User: The target is a bacterial DUF6129 domain-containing protein, possibly just one domain of it, and the binder is a nanobody.

Target sequence: MLTAEQVQHIAQRIGELPLEEASLSILRESYPGLHFTWCLDDDIGVQTPYAEHEGFNLYLIDGREHCLKFTQSLEHATGLVIAEIIADD

Starting nanobody: QVQLQESGGGLVQAGGSLRLSCTTSGFTGRFYDISWFRQAPGEEREFVGAIGVLFDITDYADSVKGRFTISRDNAKNTFYLQMNSLKTEDTAVYYCARYDIRRNTGEYDVWGQGTQVTVSS

Structure prediction before any mutation:
């Protein structure tokens, strides 16, 4: 169960960290009931982000059942995908 | 082309062990689950267990929990179902299937052909 306040705190923390696996360990320690992973935003496809930020998008995953689903519901979210946006040079 | 192929089925005595393999081809990324199902003659297909690749989380049906284990070998593009302490009621055709999270449909989109497991008393 996520709250909008928790998502904002997570997003702020992500903005302070390098987008890499070691940074996710910090989040996992702070939110042990949530699953975290990162990817490039291009890997997501056509899904709508739950929240958009500078340099990354956040997506919620409902994993209460064995078929994971993207969700817009904070109540249903069990995982969070941090999707890095890479600008073209 | 995305494909799954099961192997490793056979005849085994009750109490024995067997390892099934689900070899994948054409899979990209991490946004999918691999699930094992089984079906005995005249019965509906039953969920056995799943591994979600995105978060590397396993889940099992109560009837097999503690006896069956799902694992993977990325180098071989293969998922395994280790079946221990087999019972005659585990006799079925076992299937592996993929669920593509990015399609967000709630339906499995790729199925293997199945492999027969027969547990004799």
């Amino acid at each position: 169960m996520l709250t909008a306040e928790q998502v904002q705190h997570i997003a702020q923390r992500i903005g302070e960290l390098p987008l890499e696996e070691a940074s996710l360990s910090i989040l996992r320690e702070s939110y042990p009931g949530l699953h975290f992973t990162w990817c490039l935003d291009d890997d997501i496809g056509v899904q709508t982000p739950y929240a958009e930020h500078e340099g990354f998008n956040l997506y919620l995953i409902d994993g209460r059942e064995h078929c994971l689903k993207f969700t817009q519901s904070l109540e249903h979210a069990t995982g969070l995908v941090i999707a890095e946006i890479i600008a073209d040079d | 082309q995305v494909q799954l192929q099961e192997s490793g089925g056979g005849l085994v005595q009750a109490g024995g062990s067997l390892r099934l393999s689900c070899t994948t081809s054409g899979f990209t990324g991490r946004f999918y689950d691999i699930s094992w199902f089984r079906q005995a003659p005249g019965e509906e297909r039953e969920f056995v267990g799943a591994i979600g690749v995105l978060f590397d989380i396993t889940d099992y049906a109560d009837s097999v929990k503690g006896r069956f284990t799902i694992s993977r070998d990325n180098a071989k593009n293969t998922f395994y179902l280790q079946m221990n302490s087999l019972k005659t009621e585990d006799t079925a055709v076992y299937y592996c299937a993929r669920y593509d999270i990015r399609r967000n449909t709630g339906e499995y989109d790729v199925w293997g052909q199945g492999t027969q497991v027969t547990v004799s008393s």

What site does the nanobody cover?

Reply: It covers target strands carrying H35 to C39, I61 and G79 to V81, the helical residues D43 and I44, and loop residues including Q47 and E65 to F70. Numbering is sequential along each chain and follows no antibody scheme. No measurements back these structures or binding outcomes; all are computed.

User: Is I101->V bad news for binding?

Reply: No, the prediction is neutral. In CDR3, either side chain rests against target L68 and F70, so isoleucine's extra carbon seems dispensable. The starting nanobody remains the working design, which changes only when a candidate improves on it.

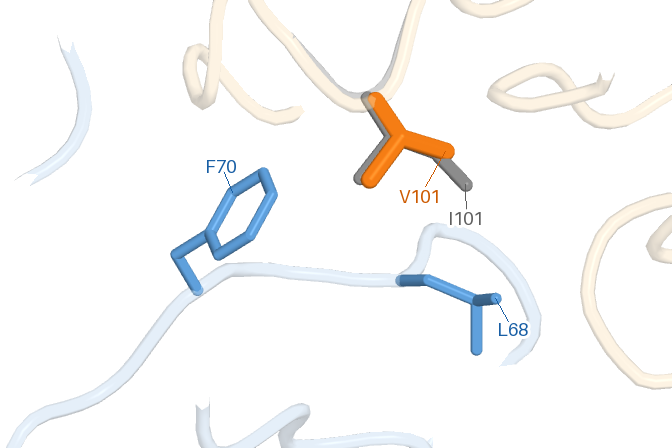
I101->V beside target L68 and F70, with the old side chain gray, the new one orange and target residues blue. Throughout, dashed lines are the polar contacts of just the one model drawn; the text goes by what most predictions agree on, which may be fewer bonds.

User: Is the candidate with D33->I and Y99->G predicted to bind more strongly?

Reply: No, it appears comparable, and neither substitution is kept. D33 in CDR1 and Y99 in CDR3 both give up hydrogen bonds to the target's L68 backbone, and I33 replaces Y99 against target C67. New hydrogen bonds from binder D59 and Y108 to target H66 may compensate.

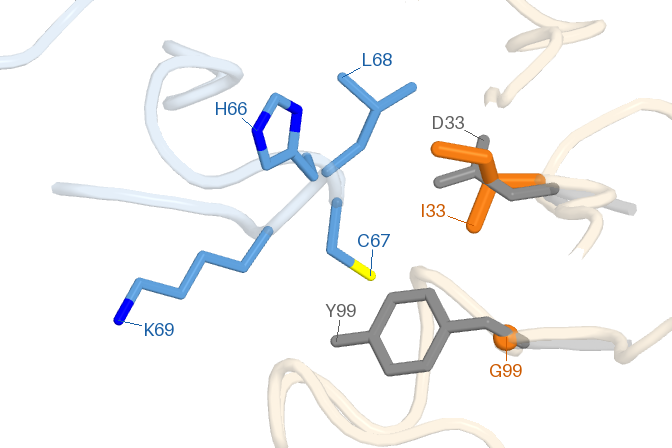
D33->I and Y99->G with target H66, C67, L68 and K69.

User: Judge I57->T with R102->L: does binding drop?

Reply: No, predicted binding climbs, and both enter the working design. In CDR2, T57 touches target H35 as isoleucine does. In CDR3, L102 loses arginine's hydrogen bond to the target's D43 backbone, keeps its own backbone bond to target Q47, and settles against target I44 and F70. Covering that hydrophobic pair plausibly explains the gain, though neither substitution is tested alone.

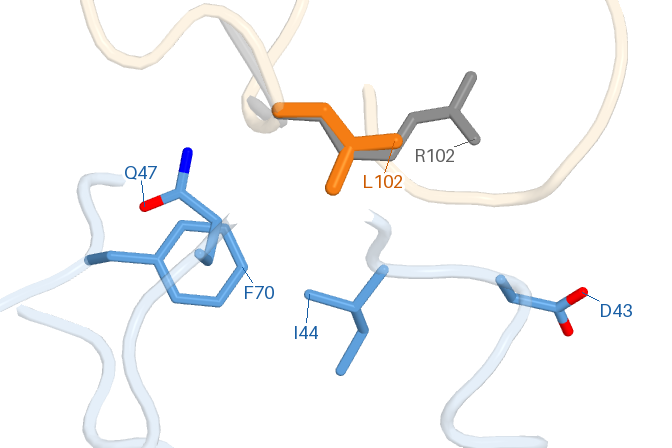
R102->L with target D43, I44, Q47 and F70.

User: Is R30->I with Y99->F bad news?

Reply: No, it's neutral news in the model, so neither is adopted. In CDR1, R30 hydrogen-bonds to target T37 and the W38 backbone, whereas I30 only grazes T37. F99 still meets target C67 but lacks the hydroxyl for bonding to L68. Added contacts, such as binder L54 against target V81, may offset the losses.

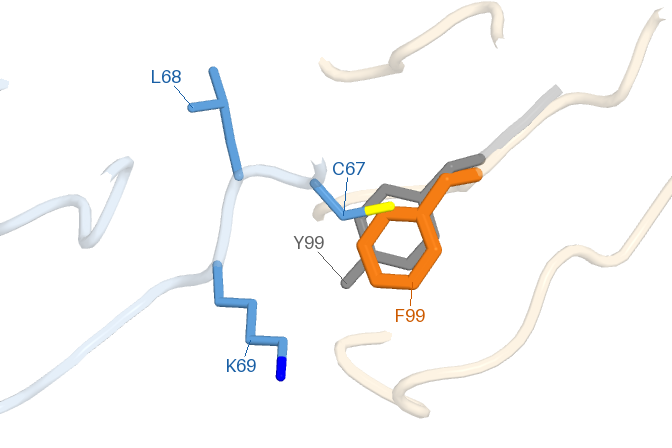
Y99->F with target C67, L68 and K69.

User: Is Y99->G alone predicted to bind more strongly?

Reply: Yes, it appears to, and G99 joins the working design. Tyrosine's bond to target L68 goes, as does most of its contact with C67. Binder D33 now lies against that cysteine, and binder Y108 switches its hydrogen bond from target H66 to the C67 backbone. Removing the ring may let these neighbors fit the loop better. D33->I perhaps masks this benefit in the earlier pair, but the backgrounds also differ.

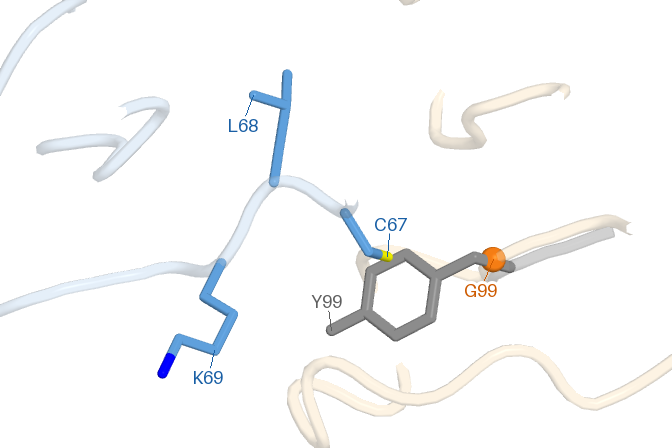
Y99->G with target C67, L68 and K69.

User: Judge N104->L with E107->V: does binding drop?

Reply: Yes, predicted binding drops sharply, and both CDR3 substitutions are discarded. N104 touches target F70 and hydrogen-bonds to its backbone, while E107 merely brushes target C67. Neither replacement holds a lasting contact. Losing asparagine's amide is the likelier cause, though the pair leaves that open.

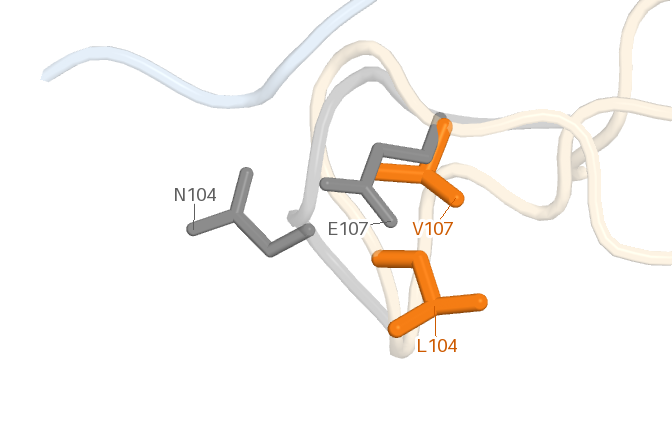
N104->L and E107->V, with the old binder laid onto the new pose and no target residue close enough to draw.

User: Is D33->G with G106->M bad news?

Reply: Yes, predicted binding suffers badly, so the working design stands. D33 bonds to the target's L68 backbone and touches C67, while G106 in CDR3 skims target C67 and K69. The candidate cannot be placed reliably, so its contacts are unknown. Either the missing carboxylate or methionine's bulk could be responsible.

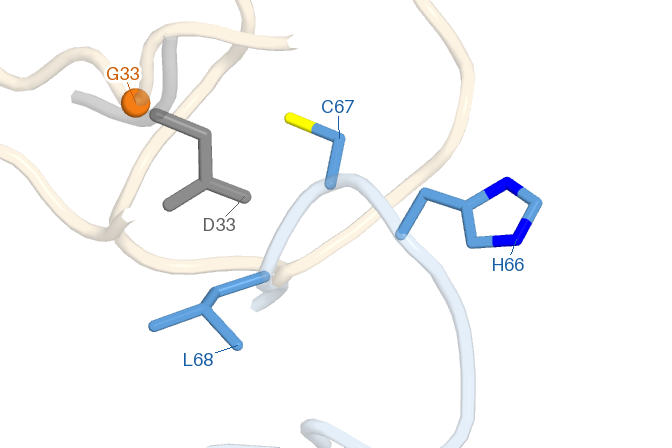
D33->G laid onto the earlier design's pose, with target H66, C67 and L68.

User: Is F55->M with G106->I predicted to bind more strongly?

Reply: No, it is expected to bind far more weakly and is set aside. F55 in CDR2 lies across target H35, F36, T37, I61, L68, G79 and L80, and methionine keeps all but F36. I106 finds no stable partner, and binder N104 lets go of target F70. Losing the ring may matter, as may crowding CDR3: both candidates that enlarge G106 fare poorly, though neither isolates it.

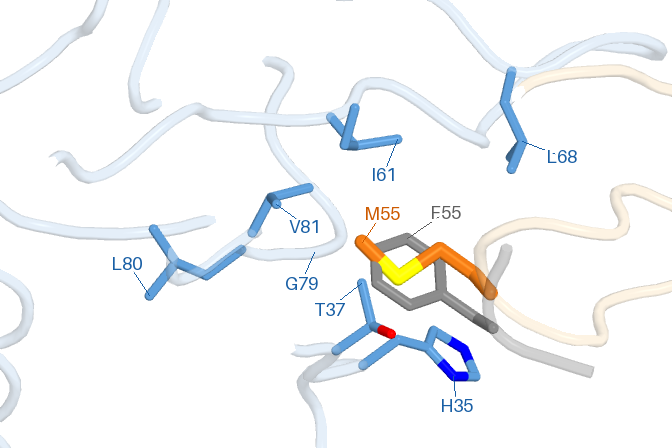
F55->M with target H35, T37, I61, L68 and G79 to V81.

User: Judge R30->L with E107->T: does binding drop?

Reply: No, it holds steady in the prediction, and neither is carried forward. L30 loses arginine's bonds to target T37 and W38, but the backbone of binder L54 gains one to T37, possibly compensating. T107, like glutamate, hardly reaches target C67.

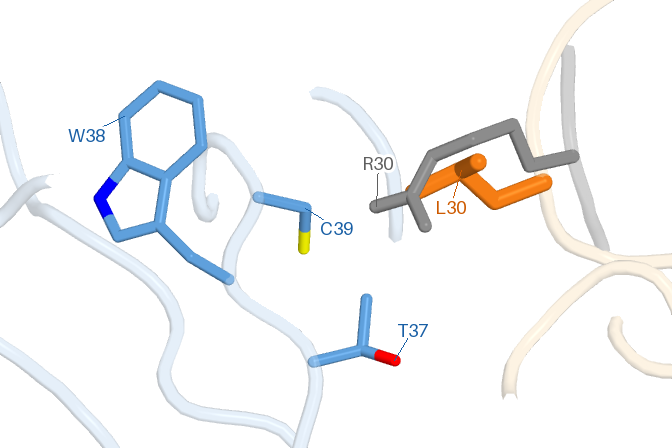
R30->L with target T37, W38 and C39.

User: Real talk, is F31->I bad news?

Reply: Yes, modelled binding suffers severely, so F31 stays. This CDR1 ring nestles among target C39, I44, F70 and V81. With isoleucine, no trustworthy arrangement of the complex emerges. Hydrophobicity alone seems insufficient, perhaps because a shorter, branched side chain cannot fill the ring's space.

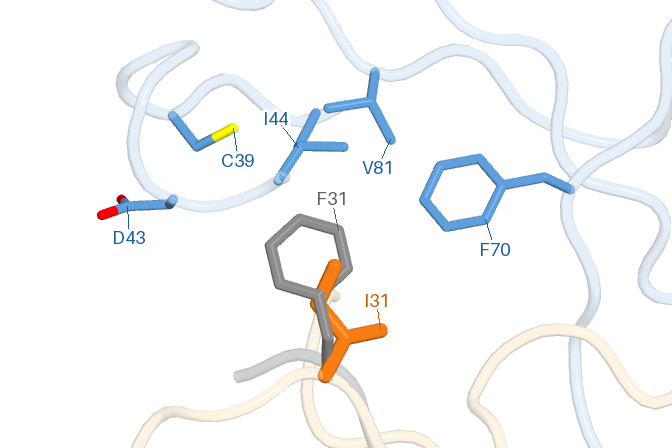
F31->I laid onto the earlier design's pose, with target C39, D43, I44, F70 and V81.

User: Is R30->E predicted to bind more strongly?

Reply: No, it is predicted to bind more weakly, and R30 remains. Glutamate loses the bonds to target T37 and W38 and makes no persistent contact. The I30 and L30 candidates, each with a second substitution, lose them too without a net cost, so the negative charge may be the problem on this acidic target.

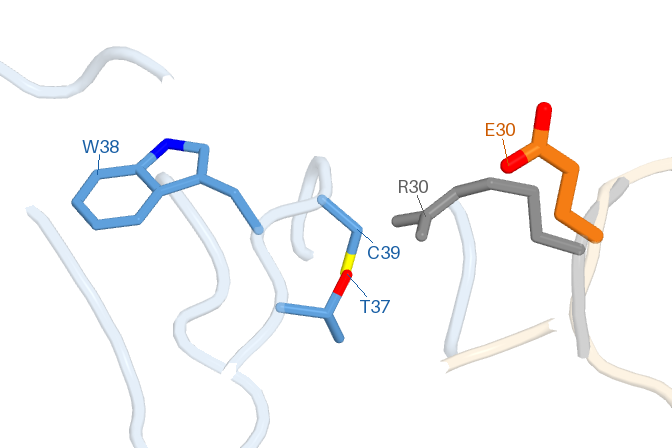
R30->E with target T37, W38 and C39.

User: Judge F55->K: does binding drop?

Reply: Yes, computed binding drops steeply, and the working design keeps F55. The lysine candidate has no dependable placement on the target, so its contacts cannot be read. Phenylalanine covers a largely nonpolar surface around target F36, I61 and L68, where burying a charged amine would probably be costly.

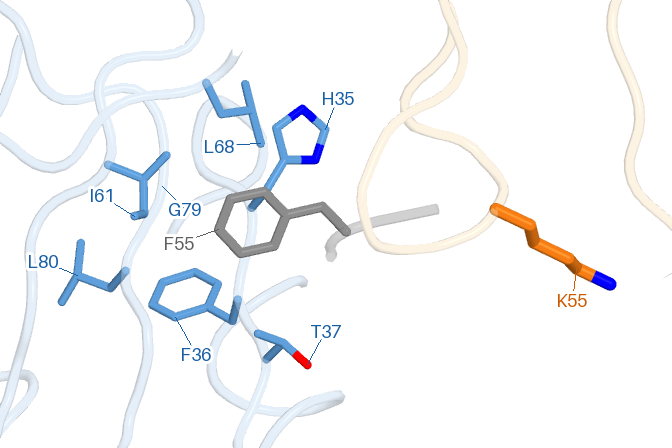
F55->K laid onto the earlier design's pose, with target H35, F36, T37, I61, L68, G79 and L80.

User: Is G52->R bad news for binding?

Reply: No, good news: predicted binding rises, and R52 enters the working design. Glycine at this CDR2 position has no regular contact. Arginine reaches the target loop, hydrogen-bonding to the backbone of E65 and H66 and lying against H66 and L68. Binder Y108 also gains a bond to the target's H66 backbone, and the backbone of binder L54 gains one to target T37. A long side chain tipped with hydrogen-bond donors probably suits the loop's exposed carbonyls.

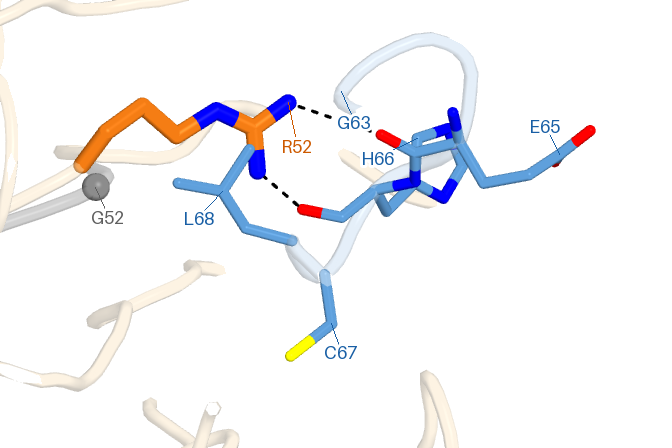
G52->R with target G63, E65, H66, C67 and L68.

User: Is L54->H predicted to bind more strongly?

Reply: No, in the model it binds much more weakly, so L54 stays. Histidine keeps the backbone bond to target T37 and still touches T37 and L68, but loses target I61. Elsewhere, binder F31 parts from target F70, and binder R52 loses its bond to target E65. A flat, polar ring may fit this hydrophobic spot poorly and unsettle the surrounding interface.

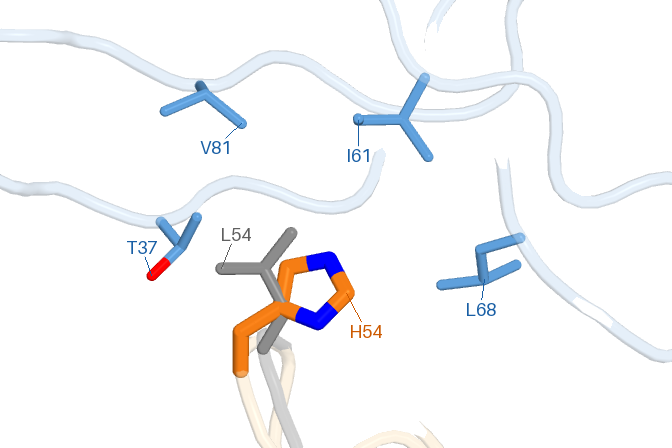
L54->H with target T37, I61, L68 and V81.

User: Judge T57->N: does binding drop?

Reply: No, predicted binding holds steady, and T57 is retained. Asparagine stays against target H35 and adds a hydrogen bond to it. That bond may merely replace ones both groups would otherwise make with water.

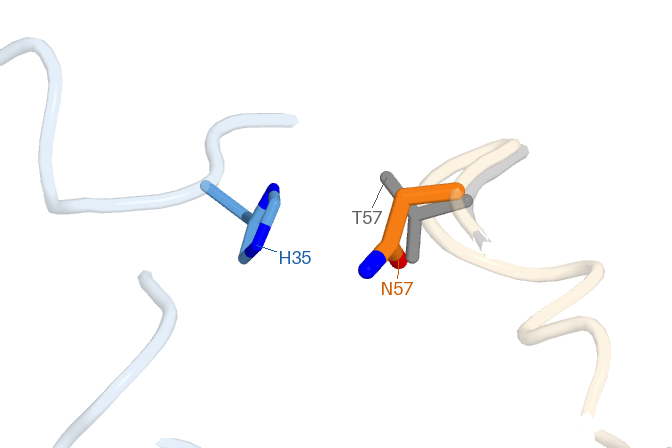
T57->N with target H35.

User: Is F55->L with L102->I bad news?

Reply: Yes, modelled binding suffers greatly, and neither is kept. L55 still meets target H35, T37 and L68 but no longer reaches F36, I61 or G79. I102 preserves leucine's contacts with target I44, F70 and Q47. That points to the smaller side chain at 55, although the substitutions are not separated.

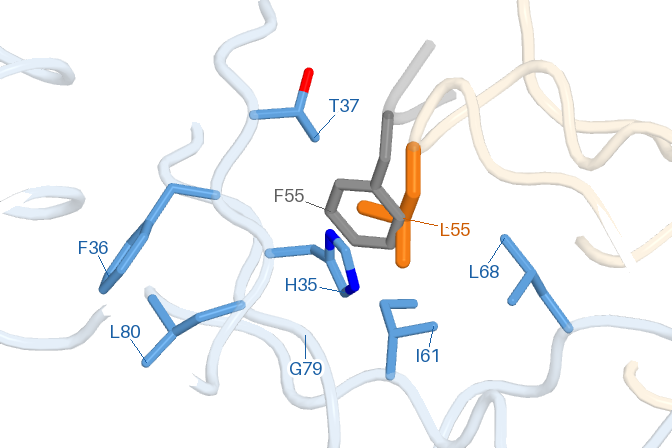
F55->L with target H35, F36, T37, I61, L68, G79 and L80.

User: Which design ranks highest overall?

Reply: The working design carrying G52->R, I57->T, Y99->G and R102->L. It is predicted to bind far better than the starting nanobody, and its interface is modelled with confidence.

Final nanobody: QVQLQESGGGLVQAGGSLRLSCTTSGFTGRFYDISWFRQAPGEEREFVGAIRVLFDTTDYADSVKGRFTISRDNAKNTFYLQMNSLKTEDTAVYYCARGDILRNTGEYDVWGQGTQVTVSS

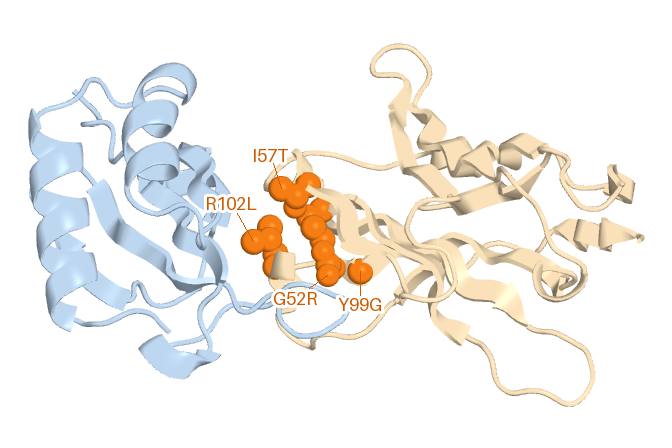
The whole final complex, with the target pale blue, the binder pale orange and the side chains that differ from the start as orange spheres.

User: What does this target want from a binder?

Reply: The predictions favor a hydrophobic center ringed by hydrogen bonds to the target's backbone. In the center, they favor phenylalanine at binder 31, against target C39, I44 and F70, and at binder 55, across target H35 to T37, I61 and L68. Aliphatic side chains complete it: leucine at binder 54, probably leucine at 102, and isoleucine or valine at 101.

Along the target's E65 to F70 loop, they favor arginine at binder 52 and glycine over tyrosine at 99. Binder D33, N104 and Y108 also bond to that loop's backbone, though none is tested alone. Binder 57 accepts threonine or asparagine, and 30 appears to tolerate aliphatic replacements for arginine.

They disfavor glutamate at binder 30, isoleucine at 31, histidine at 54 and lysine at 55. Paired substitutions also suggest avoiding any loss of the ring at 55, loss of the amide at 104, or added bulk at 106.